The target is a cyclic nucleotide-binding domain-containing protein from Chloroflexota: MSNQVRVFESSTDGENIAAGHVIFSQGDHGDKMYAVQSGEVDILFNGKVVETVGEGGIFGEMAIIDEAPRSAGAVARTDCKIVPVDQKRFLYMVQNTPFFAISVMRVISQRVRKLDRLSYESEQK

Our starting design is a 63-residue minibinder: QSVSEKLSEKLESLKAEFVEYQKSVRSGDPSKREKNRKMFKRLQKKYHELNTEIYKAIAEAMQ

The binder lays two helices across the site. The first follows a largely hydrophobic, helical stretch of the target, including Val94, Met105 and Ile108. The second runs past the target's loop around Met62 toward Phe45, Val50 and Arg111. Everything we will see, structures and binding effects alike, comes from computation rather than measurement.

Each trial modifies the baseline, the best design so far. Swapped residues are always the binder's, and the residues they touch are the target's.

We begin with Phe18 to Tyr, Tyr55 to Glu and Ala59 to Pro. Phe18 sits among Met62, Phe90, Phe100, Ala101, Val104 and Met105. Tyr55 lies against Ile43, Phe45 and Val50 and hydrogen-bonds to Glu51 and Arg111, while Ala59 only grazes Phe45. The predicted effect is strongly negative. No reliable pose emerges, but burying a hydroxyl, trading a ring for a charge and putting proline in a helix could each be costly.

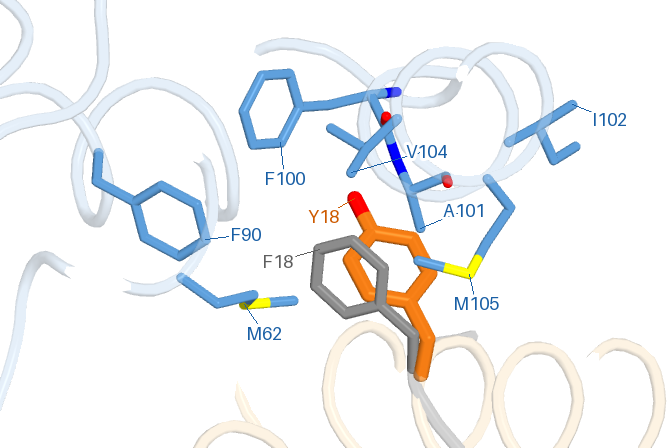
Phe18 to Tyr near Met62, Phe90 and Phe100, overlaid on the earlier pose, with the old side chain gray, the new orange and target residues blue. Throughout, dashed lines are the polar contacts of just the one model drawn; a bond that most other predictions lack is treated as absent in the text.

Next come Phe18 to Leu, Thr52 to Met and Lys56 to Thr. Phe18 occupies that hydrophobic pocket, Thr52 brushes Ser71, and Lys56 rests on Phe45. This variant is predicted to bind far more weakly. Its placement is uncertain too; leucine may underfill the pocket, and threonine suits a helix less well than lysine.

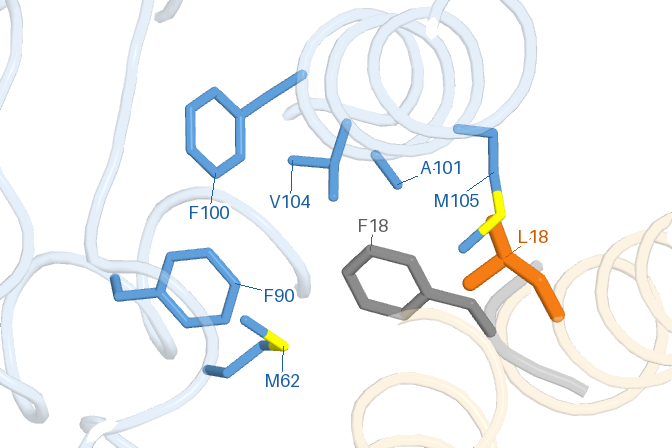
Phe18 to Leu, with the target's Met62, Phe90, Phe100 and Met105.

Now take Val25 to Ile, Gln44 to Arg and Ile58 to Asn. Val25 touches Val94 and Gln95, Gln44 hydrogen-bonds to the Met62 backbone, and Ile58 nestles among Val50, Arg111, Lys114 and Leu115. The combination underperforms in silico. Ile25 keeps its neighbors, Arg44 bonds to Gln87 instead, and Asn58 loses Arg111 and Lys114. The lost backbone bond and a polar amide in greasy surroundings are both plausible causes.

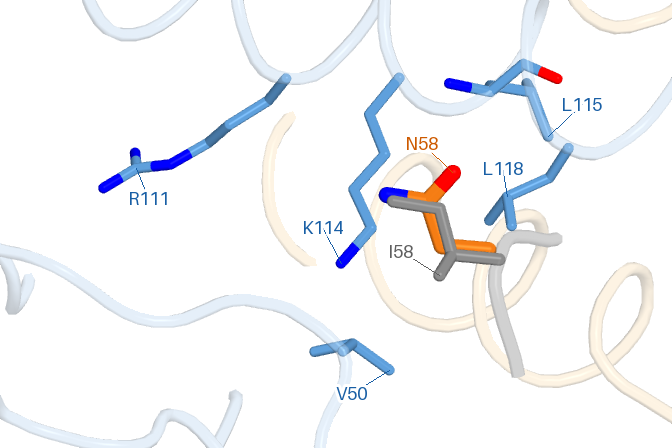
Ile58 to Asn among the target's Val50, Arg111, Lys114 and Leu115.

Another trial combines Ile54 to Pro, Ala59 to Phe and Ala61 to Gly. Ile54 meets Arg111 and Val112, Ala59 makes little contact, and Ala61 touches Leu118. These swaps are predicted to destabilize the complex severely. There is no trustworthy pose to inspect, though proline and glycine both tend to undermine helices.

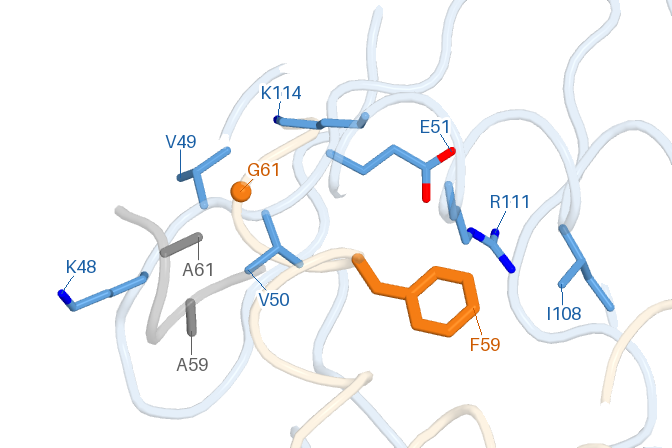
Ala59 to Phe and Ala61 to Gly, overlaid on the earlier pose near the target's Lys48, Val50 and Lys114.

Consider Gln44 to Met, His48 to Tyr and Ala57 to Phe. Gln44 and His48 bond to the backbone at Met62 and Pro69 respectively, and Ala57 touches Leu115. The design is predicted to bind much more weakly. Tyr48 spreads over the loop and Phe57 reaches Ser119, but Met44 hardly engages, and the binder's Phe18 loses Met62. The added bulk apparently cannot compensate, and may itself disturb the fit.

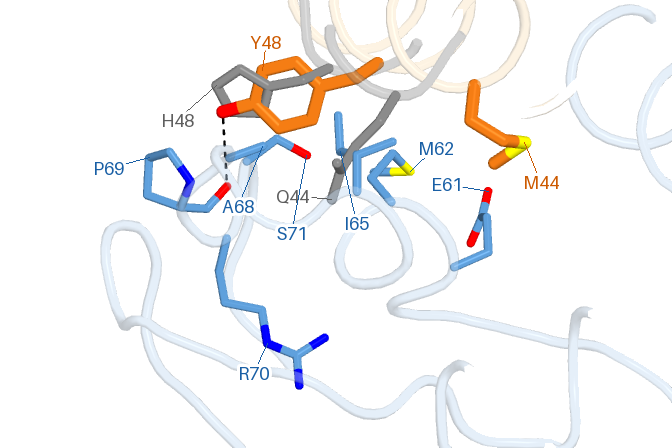
His48 to Tyr and Gln44 to Met beside the target's Met62, Ile65 and Pro69.

Here is a single swap, Gln44 to His, at a residue that bonds to the Met62 backbone and leans on Met62 and Ile65. The predicted effect is negative. Histidine bonds to the Glu61 backbone instead, and the binder's Phe18 loses Met62 and Phe90. Glutamine's reach and flexibility may be what seats this loop properly.

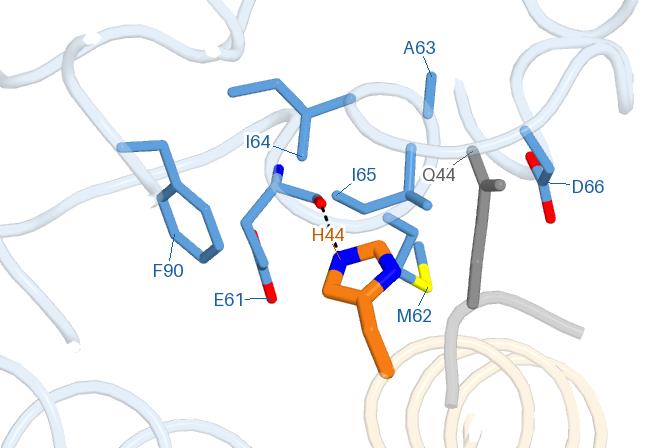
Gln44 to His against the target's Glu61, Met62 and Ile65.

Then we try Lys56 to Gln, where the lysine lies on Phe45. This design outperforms the baseline in silico and replaces it. Glutamine keeps that contact, and far away the binder's Gln22 gains a bond to the Phe100 backbone. The local contacts do not explain the gain, though shedding positive charge might help.

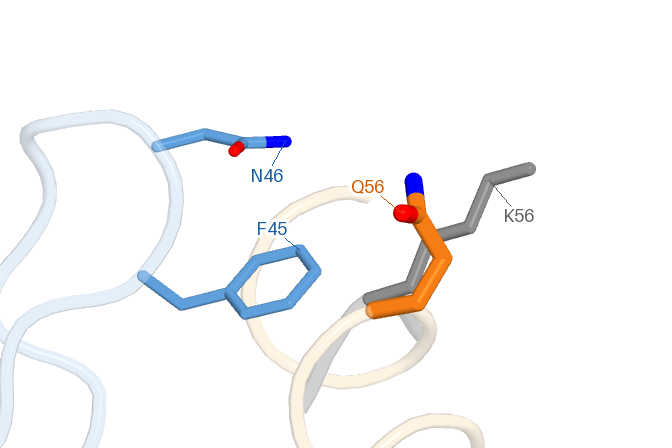
Lys56 to Gln beside the target's Phe45 and Asn46.

With Gln56 in place, we test Ser4 to Arg and Arg26 to Met. Ser4 touches Leu115 and bonds to Asp116; Arg26 lies on Gln95 and Pro98 and bonds to the Gln95 backbone. Predicted binding is essentially unchanged, so neither swap is kept. Arg4 forms a salt bridge with Asp116 but leaves Leu115, while Met26 retains the packing without the bond. These may be roughly even trades.

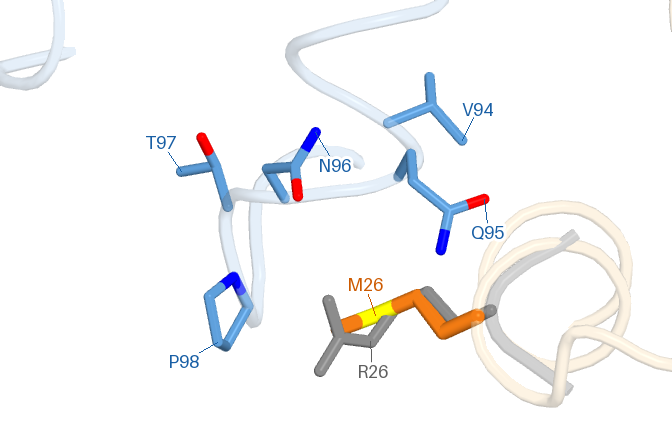
Arg26 to Met near the target's Gln95 and Pro98.

Next are Lys15 to Phe, Gln22 to Lys and Tyr47 to Leu. Lys15 touches Met105, Gln22 bonds to the backbone at Val94, Thr97, Phe100 and Ala101, and Tyr47 covers Glu61, Met62 and Ile108. In silico, the variant underperforms badly. No dependable pose results. One suspect is lysine at 22, which cannot both donate and accept hydrogen bonds as an amide does.

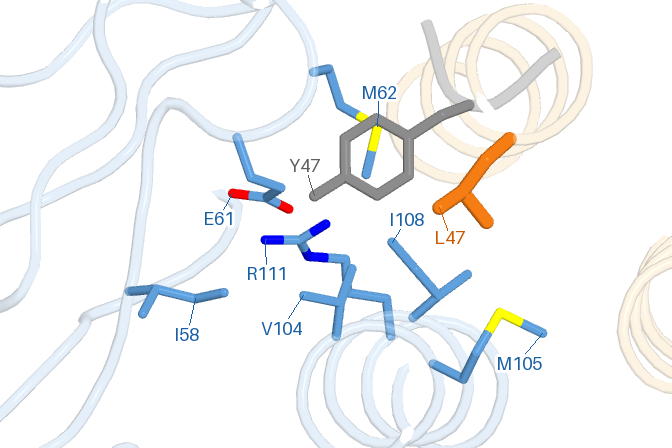
Tyr47 to Leu, with the target's Glu61, Met62 and Ile108.

We turn to Leu43 to Tyr and Asn51 to Glu. Leu43 skims Met62, and Asn51 hydrogen-bonds to Arg111. The pair is predicted to destabilize the complex. Tyr43 reaches Met105, and Glu51 forms a salt bridge with Arg111 but sits near the target's Glu61. That repulsion may offset the bridge, and the binder's Phe18, Phe40 and Gln44 also lose their packing on Met62.

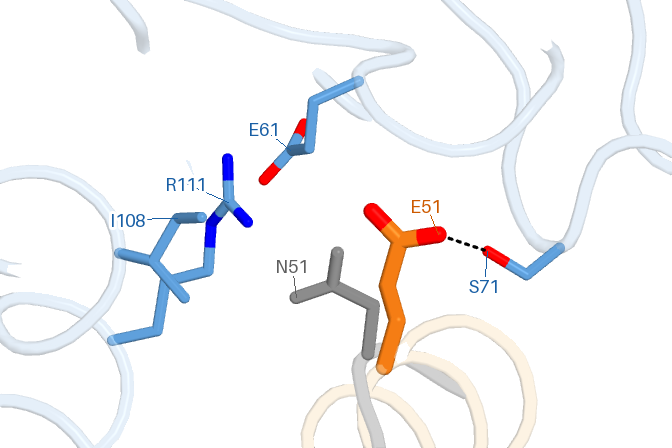
Asn51 to Glu near the target's Glu61, Ser71 and Arg111.

Gln44 to His returns, now on the Gln56 baseline, where Gln44 bonds to the backbone of Met62 and Ala63. The predicted effect is strongly negative. Histidine again switches to Glu61, and the binder's Phe18 loses Met62, Phe90 and Phe100. The repetition suggests that position 44 influences how well the nearby ring sits in its pocket.

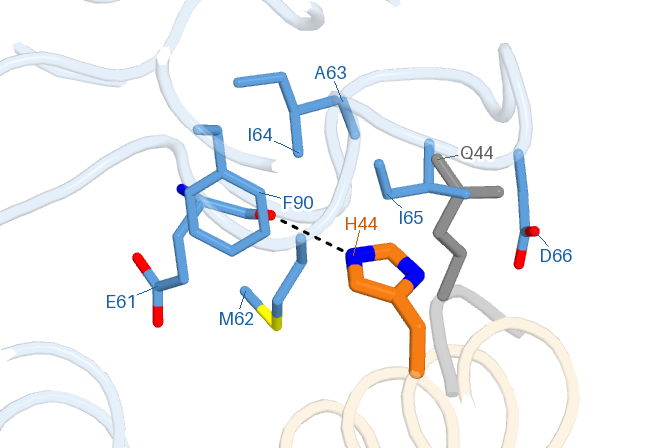
Gln44 to His beside the target's Glu61, Met62 and Ala63.

What about Leu14 to Ile, where leucine touches Met105? Predicted binding stays about level, and we keep leucine. Isoleucine makes the same contact, so branching probably matters little here.

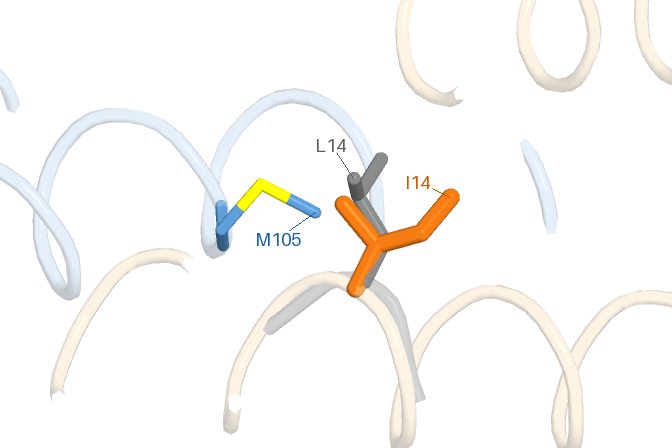
Leu14 to Ile next to the target's Met105.

Now we pair Arg26 to Met with Ala59 to Phe. Arg26 engages Gln95 and Pro98, while Ala59 offers only a backbone bond to Lys48. The result is predicted to bind more tightly and becomes the baseline. Met26 preserves the packing, and Phe59 spreads across Phe45, Asn46 and Lys48. Covering that surface is an attractive explanation, although neither swap is tested alone.

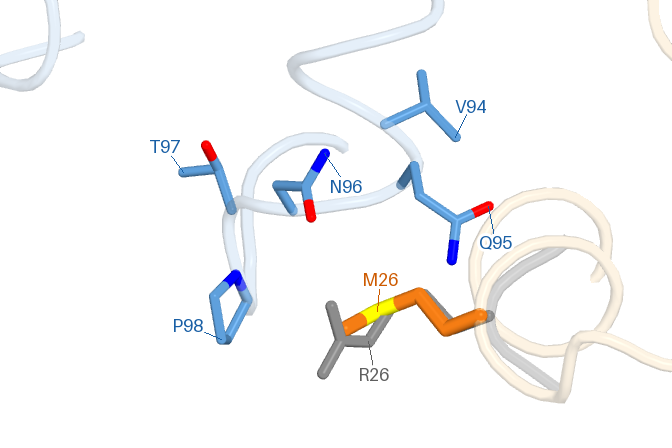
Arg26 to Met alongside the target's Gln95 and Pro98.

From there come Leu11 to Tyr, Val25 to Met and Ile54 to Leu. Leu11 touches Ile108 and Ser109, Val25 meets Val94 and Gln95, and Ile54 meets Arg111 and Val112. Together they are predicted to stabilize the complex, and all carry forward. Tyr11 extends to Met105 and Val112 and bonds to the Met105 backbone. Met25 and Leu54 keep the same partners but suit helices better than their beta-branched predecessors, so any of the three could contribute.

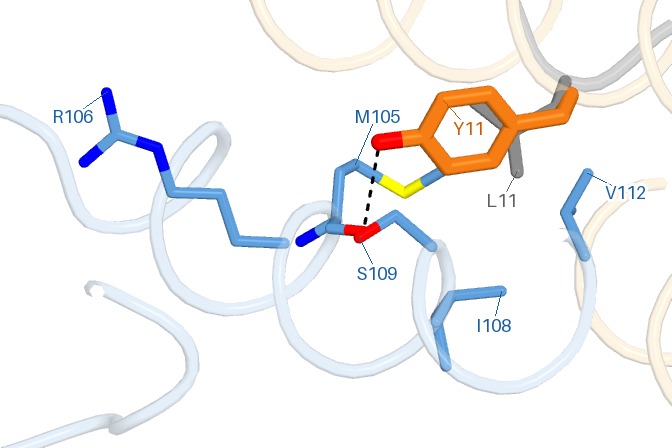
Leu11 to Tyr along the target's Met105, Ile108, Ser109 and Val112.

Ser4 to Thr alters the residue that touches Leu115 and bonds to Asp116. The predicted effect is neutral, and serine stays. Threonine packs against both and bonds to Ser119 instead, seemingly exchanging one polar contact for its equivalent.

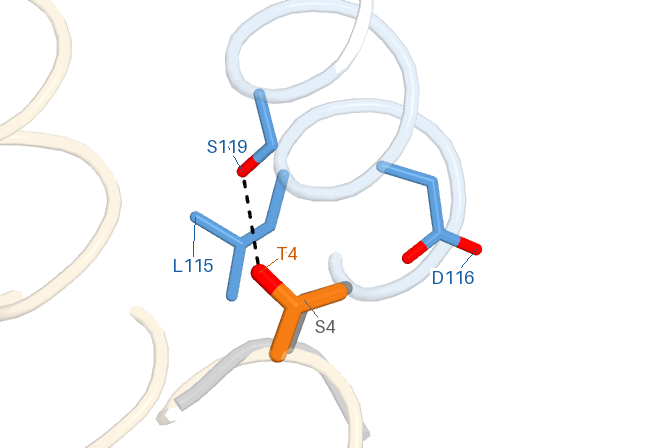
Ser4 to Thr near the target's Leu115, Asp116 and Ser119.

Take Leu7 to Ile, Gln44 to Asn and Phe59 to Tyr. Leu7 grazes Leu115, Gln44 bonds to the Met62 backbone, and Phe59 covers Phe45, Asn46 and Lys48. This version is predicted to bind more weakly. Ile7 settles on Leu115 and Tyr59 keeps the ring's contacts, but Asn44 merely touches Ala63. The shorter amide may be unable to reach its backbone partner.

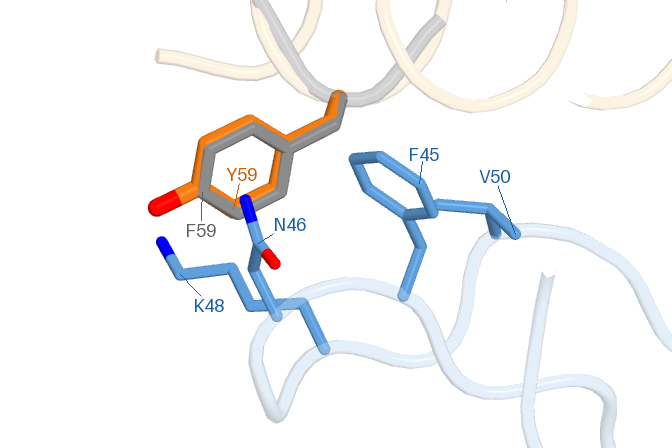
Phe59 to Tyr against the target's Phe45, Asn46 and Lys48.

Then come Tyr47 to Leu, Phe59 to Ala and the binder's Met62 to Gln. Tyr47 now spans the target's Met33, Met62, Val104 and Ile108, Phe59 covers the Phe45 patch, and the binder's Met62 touches Val50. The variant underperforms by a wide margin in silico. Leu47 retains only Ile108, and Ala59 scarcely reaches the surface. Gln62 finds bonds to Lys114 and the Val49 backbone, which apparently cannot repay the lost aromatic packing.

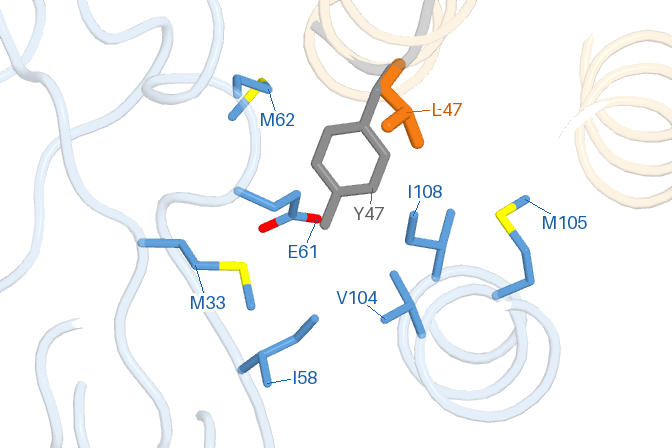
Tyr47 to Leu among the target's Met33, Met62, Val104 and Ile108.

Now consider Tyr11 to Phe with Tyr47 to Ile. Tyr11 packs along the target helix and bonds to the Met105 backbone, while Tyr47 reaches from Met33 to Ile108. The swaps are predicted to destabilize the complex. Phe11 keeps the packing but loses the bond, Ile47 makes only glancing contact, and the binder's Phe18 loses Met62 and Phe100. Either the missing hydroxyl or the missing ring could be responsible.

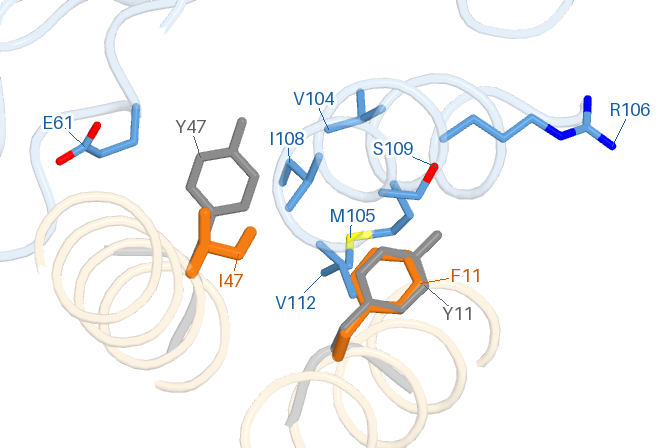
Tyr11 to Phe and Tyr47 to Ile, with the target's Glu61, Met105 and Ile108.

We also try Phe18 to Glu, Tyr21 to Val and Leu54 to Glu. Phe18 fills its pocket, Tyr21 rests on Val94, and Leu54 lies against Arg111 and Val112. Binding is predicted to be far weaker. The pose shifts, leaving Glu18 and Val21 touching only Met105 and moving Glu54 toward Leu115, while the binder's Tyr11 loses Met105 and Ile108. The cost of burying charge probably helps drive that movement.

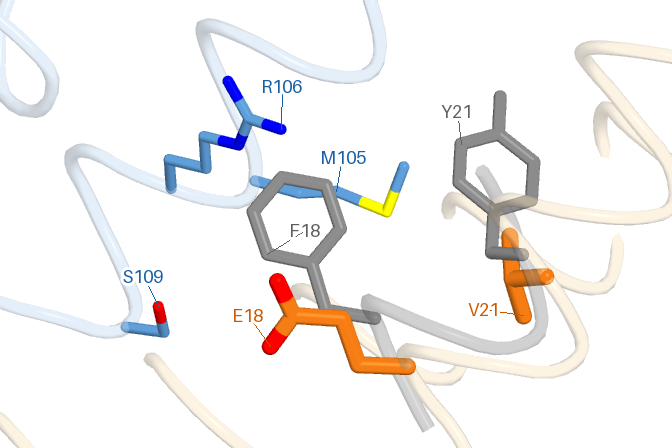
Phe18 to Glu and Tyr21 to Val near the target's Met105, Arg106 and Ser109, with the old binder overlaid on the new pose.

The best design overall carries Leu11 to Tyr, Val25 to Met, Arg26 to Met, Ile54 to Leu, Lys56 to Gln and Ala59 to Phe. It is predicted to bind far more tightly than the start, with a confidently modelled interface: QSVSEKLSEKYESLKAEFVEYQKSMMSGDPSKREKNRKMFKRLQKKYHELNTELYQAIFEAMQ

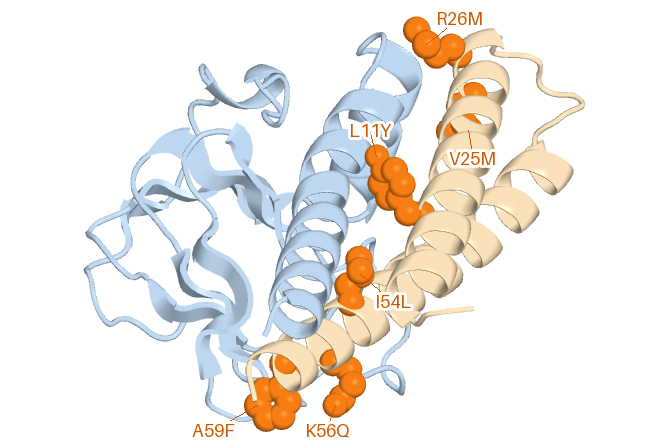
The final complex, with the target pale blue, the binder pale orange and side chains that differ from the start as orange spheres.

So what does this target want? The predictions favor a hydrophobic interface lined with aromatic rings. On the binder, that means Phe18 in the pocket by Phe90 and Phe100, Tyr47 across Met62 and Ile108, Tyr11 along the Met105 helix, and Tyr55 and Phe59 around Phe45. Nonpolar side chains at 25, 26, 54 and 58 extend the packing. Most of this evidence comes from combined swaps, so individual contributions remain inferred.

They also favor well-placed neutral amides. The binder's Gln22 and Gln44 both bond to target backbone, and every variant replacing Gln44 is predicted to be weaker. Asn51 meets Arg111 without bringing a negative charge near Glu61, and glutamine is preferred to lysine at 56. Positions 4 and 14 appear to tolerate conservative swaps.

The predictions argue against proline or glycine in the binder's second helix, against shrinking the aromatic anchors, and against putting charged or polar groups on hydrophobic patches. A new salt bridge or a larger side chain seems a poor bargain if it costs the packing around the target's Met62.